# Editing a nanobody against a Ciona coiled-coil-helix protein

The target is coiled-coil-helix-coiled-coil-helix domain-containing protein 7 from Ciona intestinalis.

Target sequence: MAGKKTTNYFNRDVNPCVEEQKESIACLEGNNYKKDKCNIPFANYQECVGFWKNVSRKRNQQGIQPAIPTLSEQEQIKRFLGDKLPYIALSDS

Starting nanobody, numbered sequentially rather than by an antibody scheme: QVQLQESGGGLVQAGGSLRLSCAASGSISSFYYMGWYRQAPGKQREFVAISTPGGTRYAGSVKGRFTISRDNAKNTVYLQMNSLEPEDTAVYYCNVQDSSSQYWGQGTQVTVSA

Modelled complex:
């Protein structure tokens, strides 16, 4: 019998892209939910998701726990990459 | 081709204020992201503030002291820096992004003396 998992996707320990996602939602709210007005923040959010999924996959392959980096580790990674980060980070680095 | 020109940097005593400006030229479209980053000697470039249609966001170290604003008609972003501290000494870079491209300014030096 599978247990129910509850995920708070606004928690950066589970979702490194919380602020980027919030920006996409804010764009929709500010544009009467017209998605074609929000391609820029959508693309940024998708790049963010892809980046951190790749980081988590690599950490899992290397036996590093937790696979999703902690908040401190996320900030270290963003600071290390600087302008090589493939998306516009909307939170502290 | 987009060109960014920062201005407003300089030397100021601790507790003082400066206002940075960054004007974008060579584009007829507005930018979704307009922001400021800084780089102190020997350190990586770090986030300072960003303005989006969704609002403004600040690094914790500058919140309450710095204010970002923008003028979309002029494609210009501003950073009002109050209560400056020696730790704010850095080259400040303007960063903007349109639909597919990210652009960086060449930087303006801010030096805060004790």
């Amino acid at each position: 019998m599978a247990g129910k998992k509850t995920t708070n996707y606004f928690n950066r320990d589970v979702n490194p892209c919380v602020e980027e996602q919030k920006e996409s939602i804010a764009c929709l709210e500010g544009n009467n939910y017209k998605k074609d007005k929000c391609n820029i923040p959508f693309a940024n959010y998708q790049e963010c998701v892809g980046f951190w999924k790749n980081v988590s996959r690599k950490r899992n392959q290397q036996g590093i726990q937790p696979a999703i980096p902690t908040l401190s580790e996320q900030e270290q990674i963003k600071r290390f990459l600087g302008d090589k980060l493939p998306y516009i980070a909307l939170s502290d680095s | 081709q987009v060109q960014l020109q920062e201005s407003g940097g300089g030397l100021v005593q601790a507790g003082g204020s400066l206002r940075l400006s960054c004007a974008a030229s060579g584009s007829i479209s507005s930018f979704y992201y307009m922001g400021w980053y800084r780089q102190a000697p020997g350190k990586q470039r770090e986030f300072v503030a960003i303005s989006t249609p969704g609002g403004t966001r600040y690094a914790g170290s500058v919140k309450g002291r710095f204010t970002i604003s923008r003028d979309n008609a002029k494609n210009t972003v501003y950073l009002q820096m109050n209560s400056l501290e020696p730790e704010d000494t850095a080259v400040y870079y303007c960063n903007v992004q349109d639909s597919s491209s990210q652009y960086w300014g060449q930087g303006t030096q801010v030096t805060v003396s004790a």

All structures and binding effects here are computed, not measured.

## CDR2 and the other loops

Trial 1. What does R57W/Y58N do? In the binder's CDR2, R57 forms salt bridges with target E19 and E23 and rests against target L90, while Y58 grazes target D92.

Prediction: The variant ranks far lower than the starting design, which remains the reference. It has no reliable placement on the target, plausibly because tryptophan cannot pair with the glutamates' charges, though Y58N may contribute.

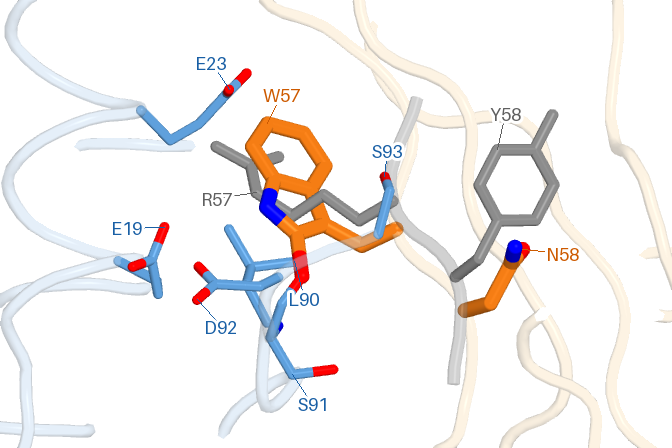
R57W/Y58N near target E19, E23 and L90 to S93, with old side chains gray, new ones orange and target residues blue. Only one of the repeated predictions is pictured each time, with dashes for its possible hydrogen bonds; the text follows the consensus of the predictions, so the two can differ.

Trial 2. How does D98L fare in CDR3, where the aspartate only brushes target I40?

Prediction: The ranking is essentially unchanged, and the reference stays. Leucine finds no steady partner, which may explain why added hydrophobicity brings nothing.

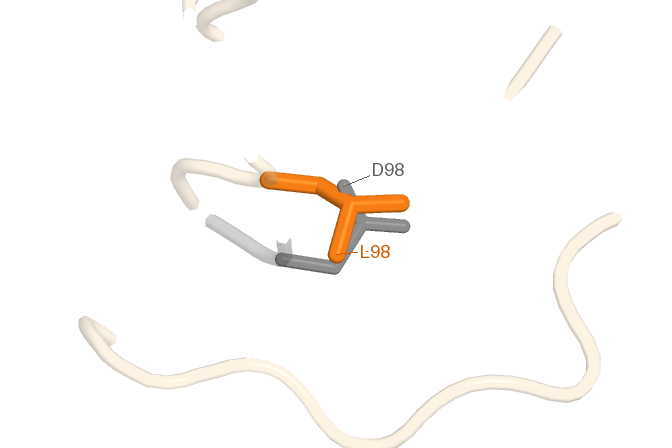
D98L, with no target residue near enough to draw.

Trial 3. What follows from Y33R/R57F? Besides replacing R57, it changes a CDR1 tyrosine that lies against target I40, N44, I88 and L90.

Prediction: Modelled binding weakens sharply, and both edits are dropped. No dependable complex emerges. Placing a charge among hydrophobic residues could be responsible, as could removing the salt bridges.

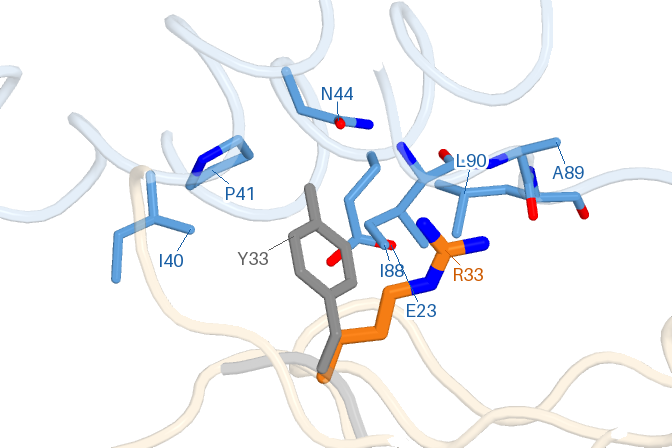
Y33R laid onto the earlier design's pose, near target I40, N44, I88 and L90.

Trial 4. What about T52L, at a CDR2 threonine that touches and hydrogen-bonds to target E23?

Prediction: It ranks far lower and is set aside. Its placement is uncertain, but a larger side chain with no hydroxyl probably suits the neighbouring carboxylate poorly.

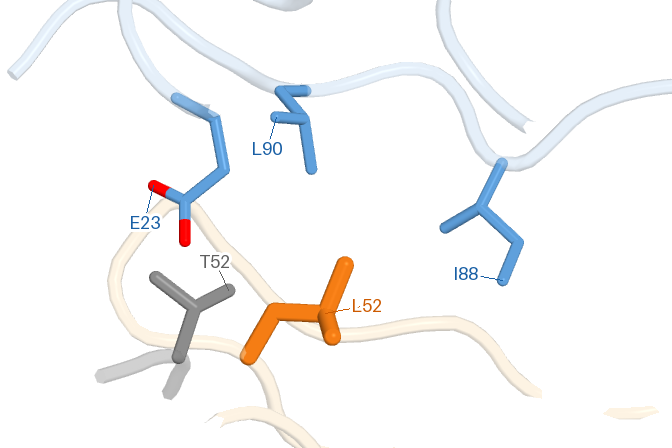
T52L with target E23, I88 and L90.

## Around target E23

Trial 5. What happens with Y32F/R57P? Binder Y32 hydrogen-bonds to target E23, one of R57's partners, and leans on target E23, I40 and P41.

Prediction: The pair is predicted to weaken binding greatly, so the reference holds. No clear binding mode appears. Both edits remove polar partners of E23, and proline may also distort the backbone.

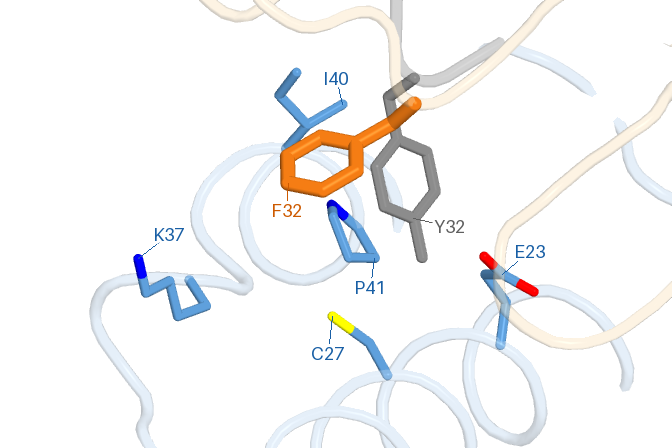
Y32F with target E23, K37, I40 and P41.

Trial 6. How does G54N/Q102R compare? Binder G54 hydrogen-bonds to target E23 through its backbone, and Q102 in CDR3 sits against target I88.

Prediction: This design ranks higher and becomes the reference. N54 hydrogen-bonds to target E23 and reaches target A26. R102 keeps the I88 contact and adds hydrogen bonds to the target backbone at L85 and Y87, a natural role for a long side chain rich in donors. Either edit could supply the gain.

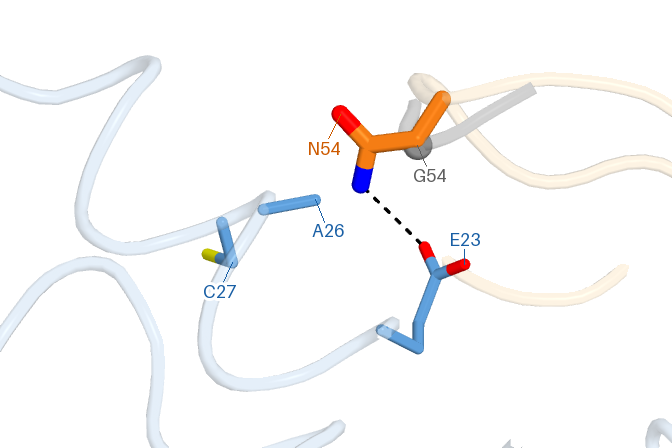
G54N with target E23, A26 and C27.

Trial 7. What does Y32W/N54G do, replacing two binder side chains that hydrogen-bond to target E23?

Prediction: The modelled interaction gets weaker, and neither edit is kept. W32 still bonds to E23 and also touches target C27, while G54 returns to its backbone bond and loses target A26. The cost may lie in the bulkier ring or the missing asparagine.

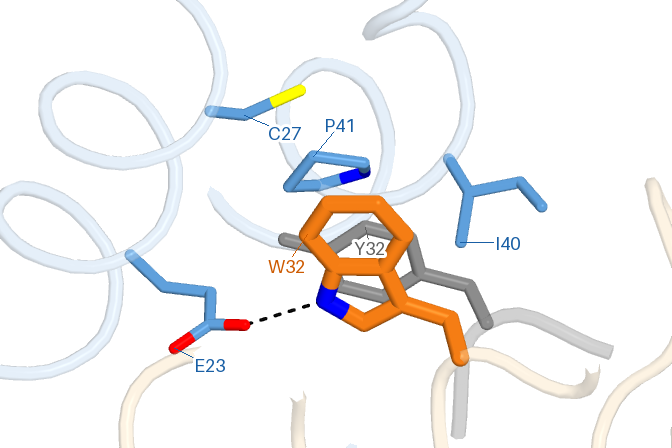
Y32W with target E23, C27, I40 and P41.

Trial 8. And Y32F alone, which keeps the ring beside target I40 and P41 but removes the hydroxyl?

Prediction: The variant is predicted to bind far more weakly, so Y32 stays. Phenylalanine preserves the packing but makes no hydrogen bond to target E23, and binder R57 loses its salt bridge to that residue too. The hydroxyl appears to organize a polar network around E23.

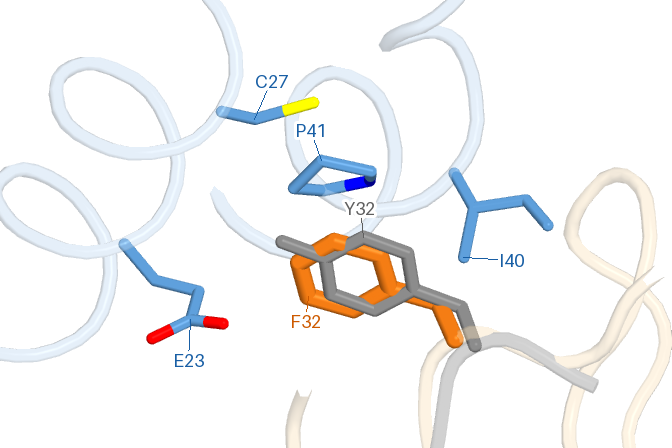
Y32F with target E23, C27, I40 and P41.

## Around target I88 and I40

Trial 9. What is the effect of N95L, at a CDR3 asparagine that only skims target I88?

Prediction: It is predicted to strengthen binding and joins the reference. L95 settles against I88, as does binder I50. A nonpolar side chain likely matches the isoleucine better than an amide does.

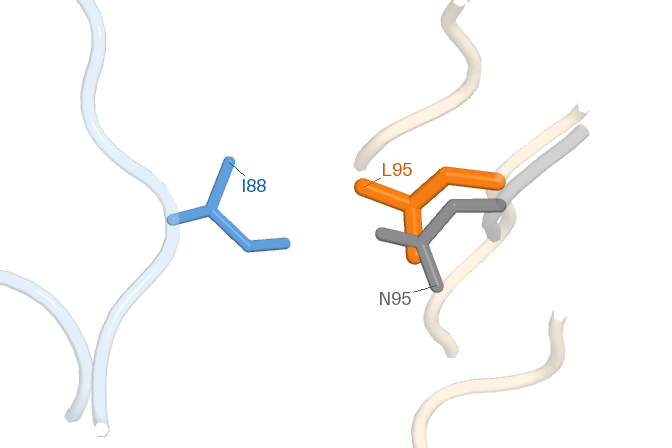
N95L with target I88.

Trial 10. How does R102W fare? In the reference, this arginine touches target I88 and hydrogen-bonds to the backbone of target L85.

Prediction: The design ranks far lower, and R102 is retained. Tryptophan spreads across target L85 to I88, but the backbone bond disappears, along with binder R45's contact with target D83 and binder I50's with I88. Broader packing apparently cannot replace what arginine provides.

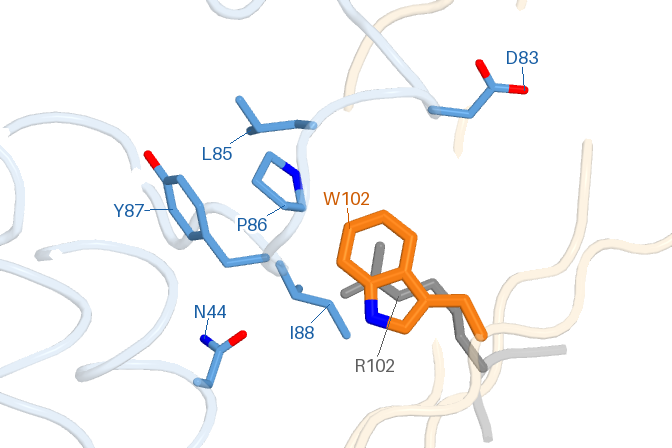
R102W with target D83 and L85 to I88.

Trial 11. What comes of Y32Q/Y33F? Binder Y32 bonds to target E23, Y33 reaches target I88 and L90, and both touch target I40.

Prediction: Much weaker binding is expected, and the tyrosines stay. Q32 keeps only I40, while F33 leaves I88 and L90 and picks up target E23 and P41. The lost E23 bond is a likely cause, although the edits are not separated.

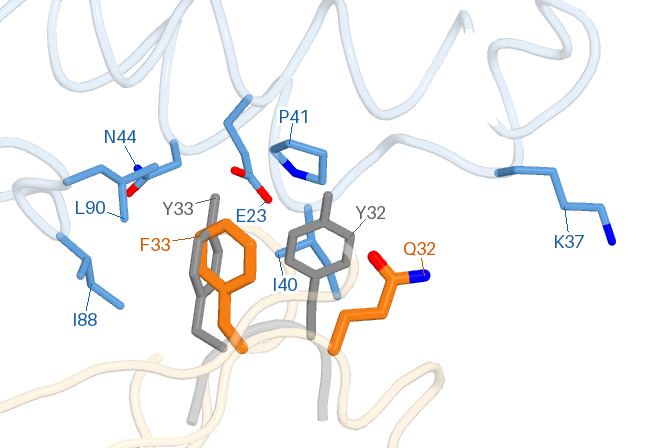
Y32Q/Y33F with target E23, I40, P41, N44, I88 and L90.

Trial 12. What does Q97A change, at a CDR3 glutamine resting on target I88?

Prediction: The modelled interaction gets stronger, making this the reference. Alanine still meets I88. Binder F47 gains contact with target D92 and binder D98 with target I40, while binder I50 loses I88. A smaller side chain may let the surfaces settle together.

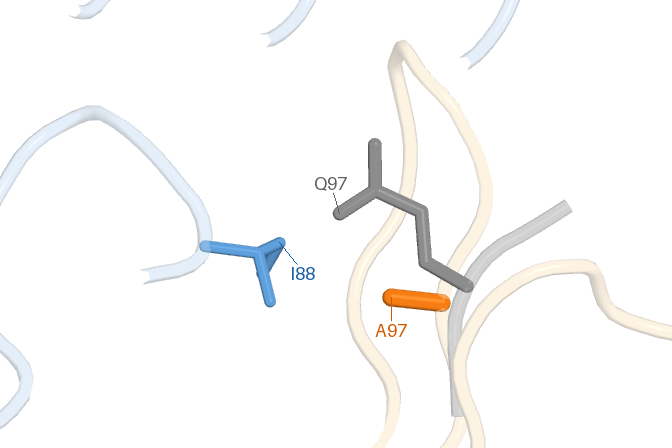
Q97A with target I88.

Trial 13. What about N54G/S99G? Binder N54 bonds to target E23 and touches target A26, and S99 in CDR3 lies against target I40.

Prediction: The variant is predicted to bind more tightly, and both edits enter the reference. G54 bonds to E23 through its backbone, and G99 hardly meets I40. Framework residues F47 and W104 gain hydrogen bonds to target S93 and D83, respectively, though some packing fades, including binder L95 on target I88. Glycine may let CDR3 relax, but neither edit is tested alone.

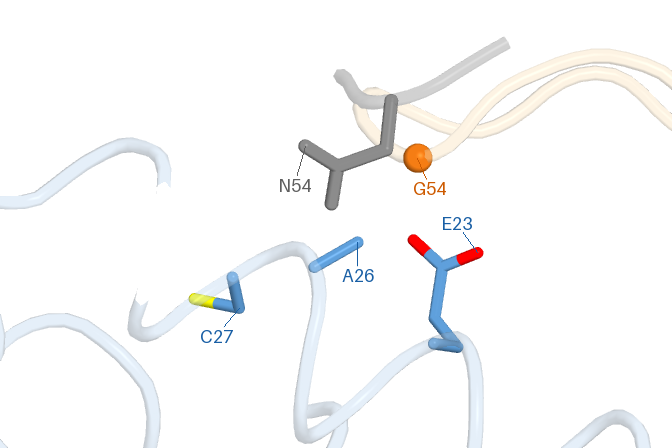
N54G with target E23, A26 and C27.

Trial 14. How does Y33F/D98G compare? Binder Y33 contacts target I40, N44, I88 and L90, while D98 just grazes I40.

Prediction: It ranks far lower and is discarded. F33 keeps those contacts, yet the framework bonds to target S93 and D83 vanish. Local packing does not explain the result; the missing hydroxyl or an overly flexible CDR3 might.

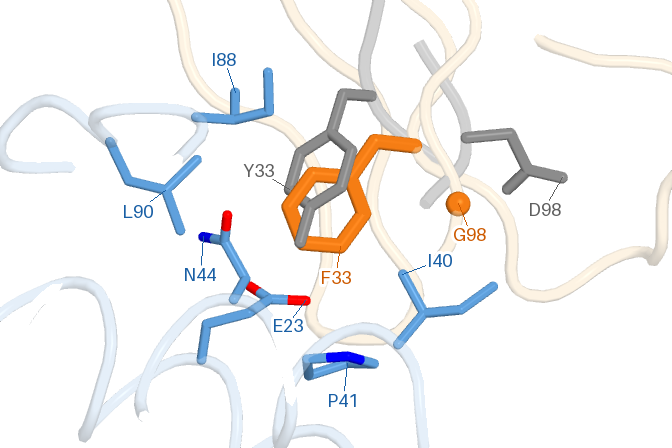
Y33F/D98G with target I40, P41, N44, I88 and L90.

## The target's helices and the loop around L90

Trial 15. What follows from I50W/R57F? Both CDR2 residues touch target L90, and R57 also pairs with target E19 and E23.

Prediction: The modelled interaction gets far weaker, leaving the reference in place. W50 adds target I88, but F57 keeps only L90, and several framework contacts go. Lost salt bridges would fit every R57 replacement, although each comes with a second edit.

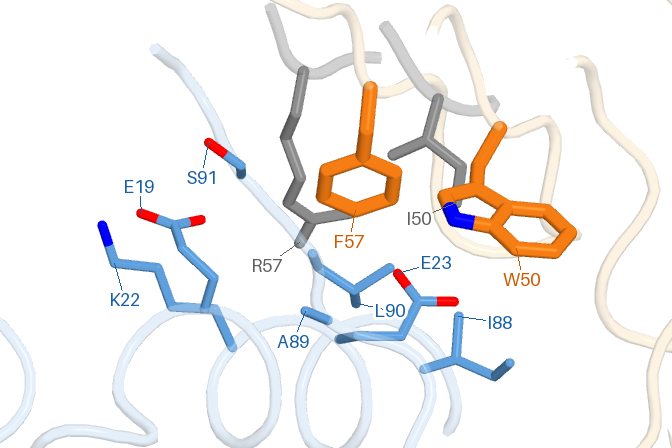
I50W/R57F with target E19, E23, I88 and L90.

Trial 16. What does P53R/L95S do? Binder P53 in CDR2 makes only glancing contact with target E23, as L95 now does with target I88.

Prediction: The pair ranks far lower and is not adopted. With no trustworthy placement, contacts cannot say why. Proline may hold CDR2 in shape, and serine may be too polar beside I88.

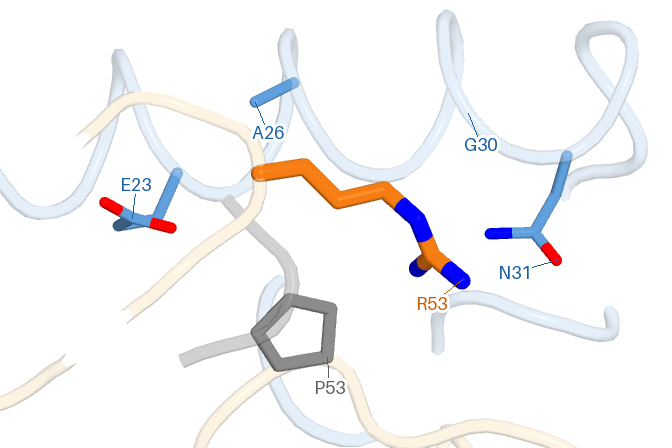
P53R with target E23, A26, G30 and N31.

Trial 17. What happens with Y32A, at the tyrosine that bonds to target E23 and covers target I40 and P41?

Prediction: The edit is predicted to weaken binding greatly and is dropped. Alanine scarcely reaches I40. Binder F31 picks up target N31 and K37, while binder F47 loses target L90, S91 and S93, suggesting that the nanobody shifts without this anchor.

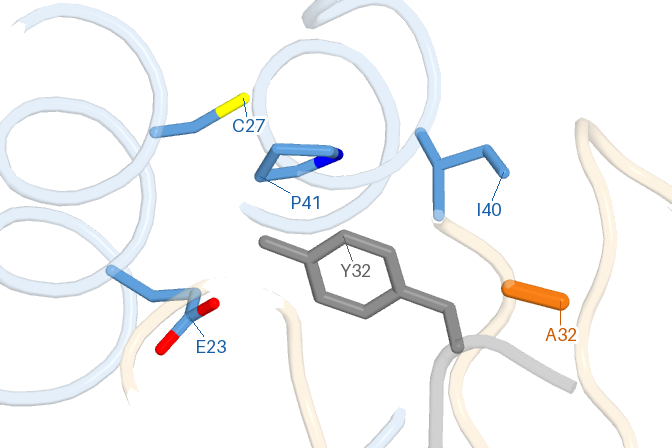
Y32A with target E23, C27, I40 and P41.

Trial 18. And Y33V, at the tyrosine spanning target I40, N44, I88 and L90?

Prediction: This variant is predicted to bind much more weakly, so the reference stands. Valine retains only I88, and binder F47 again loses target L90 and S93. It is probably too short to bridge the target's helix and loop.

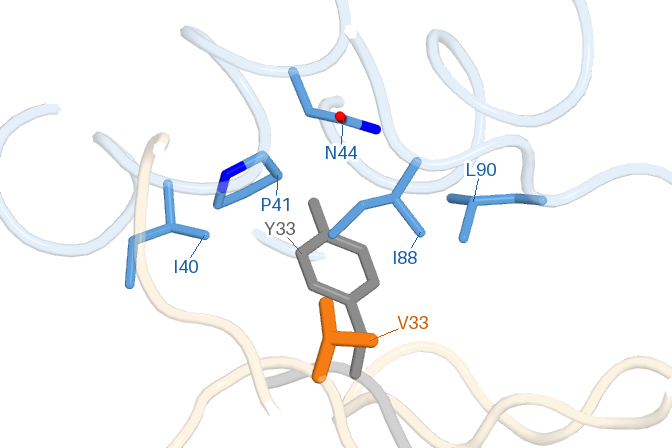
Y33V with target I40, P41, N44, I88 and L90.

## The whole interface

The best design overall comes from trial 13. It carries N95L/Q97A/S99G/Q102R, with position 54 back to glycine, and ranks far higher than the start, with a confidently modelled interface.

Final sequence: QVQLQESGGGLVQAGGSLRLSCAASGSISSFYYMGWYRQAPGKQREFVAISTPGGTRYAGSVKGRFTISRDNAKNTVYLQMNSLEPEDTAVYYCLVADGSSRYWGQGTQVTVSA

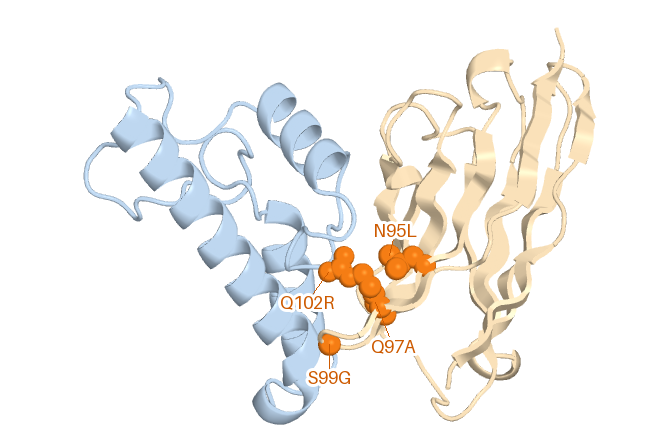
The final complex, with the target pale blue, the binder pale orange and side chains that differ from the start as orange spheres.

The predictions favor a binder that surrounds target E23 with polar partners: tyrosine at 32, threonine at 52, a hydrogen bond from glycine or asparagine at 54, and arginine at 57, which also pairs with target E19. Tyrosine at 33 links the target's helical I40 and N44 to I88 and L90 in its loop.

Along that loop, they favor leucine at 95 and a small alanine at 97 near target I88, with arginine at 102 bonding to the target backbone. Glycine at 99 is supported only as part of a pair. Framework residues F47, G60 and W104 add hydrogen bonds to target S93, D92 and D83, respectively.

The predictions argue against removing the hydroxyl at 32, shortening Y33, or placing leucine at 52 or tryptophan at 102. Paired edits also caution against giving up the charge at 57. Larger aromatic rings can touch more of this target, yet no variant that introduces one ranks higher.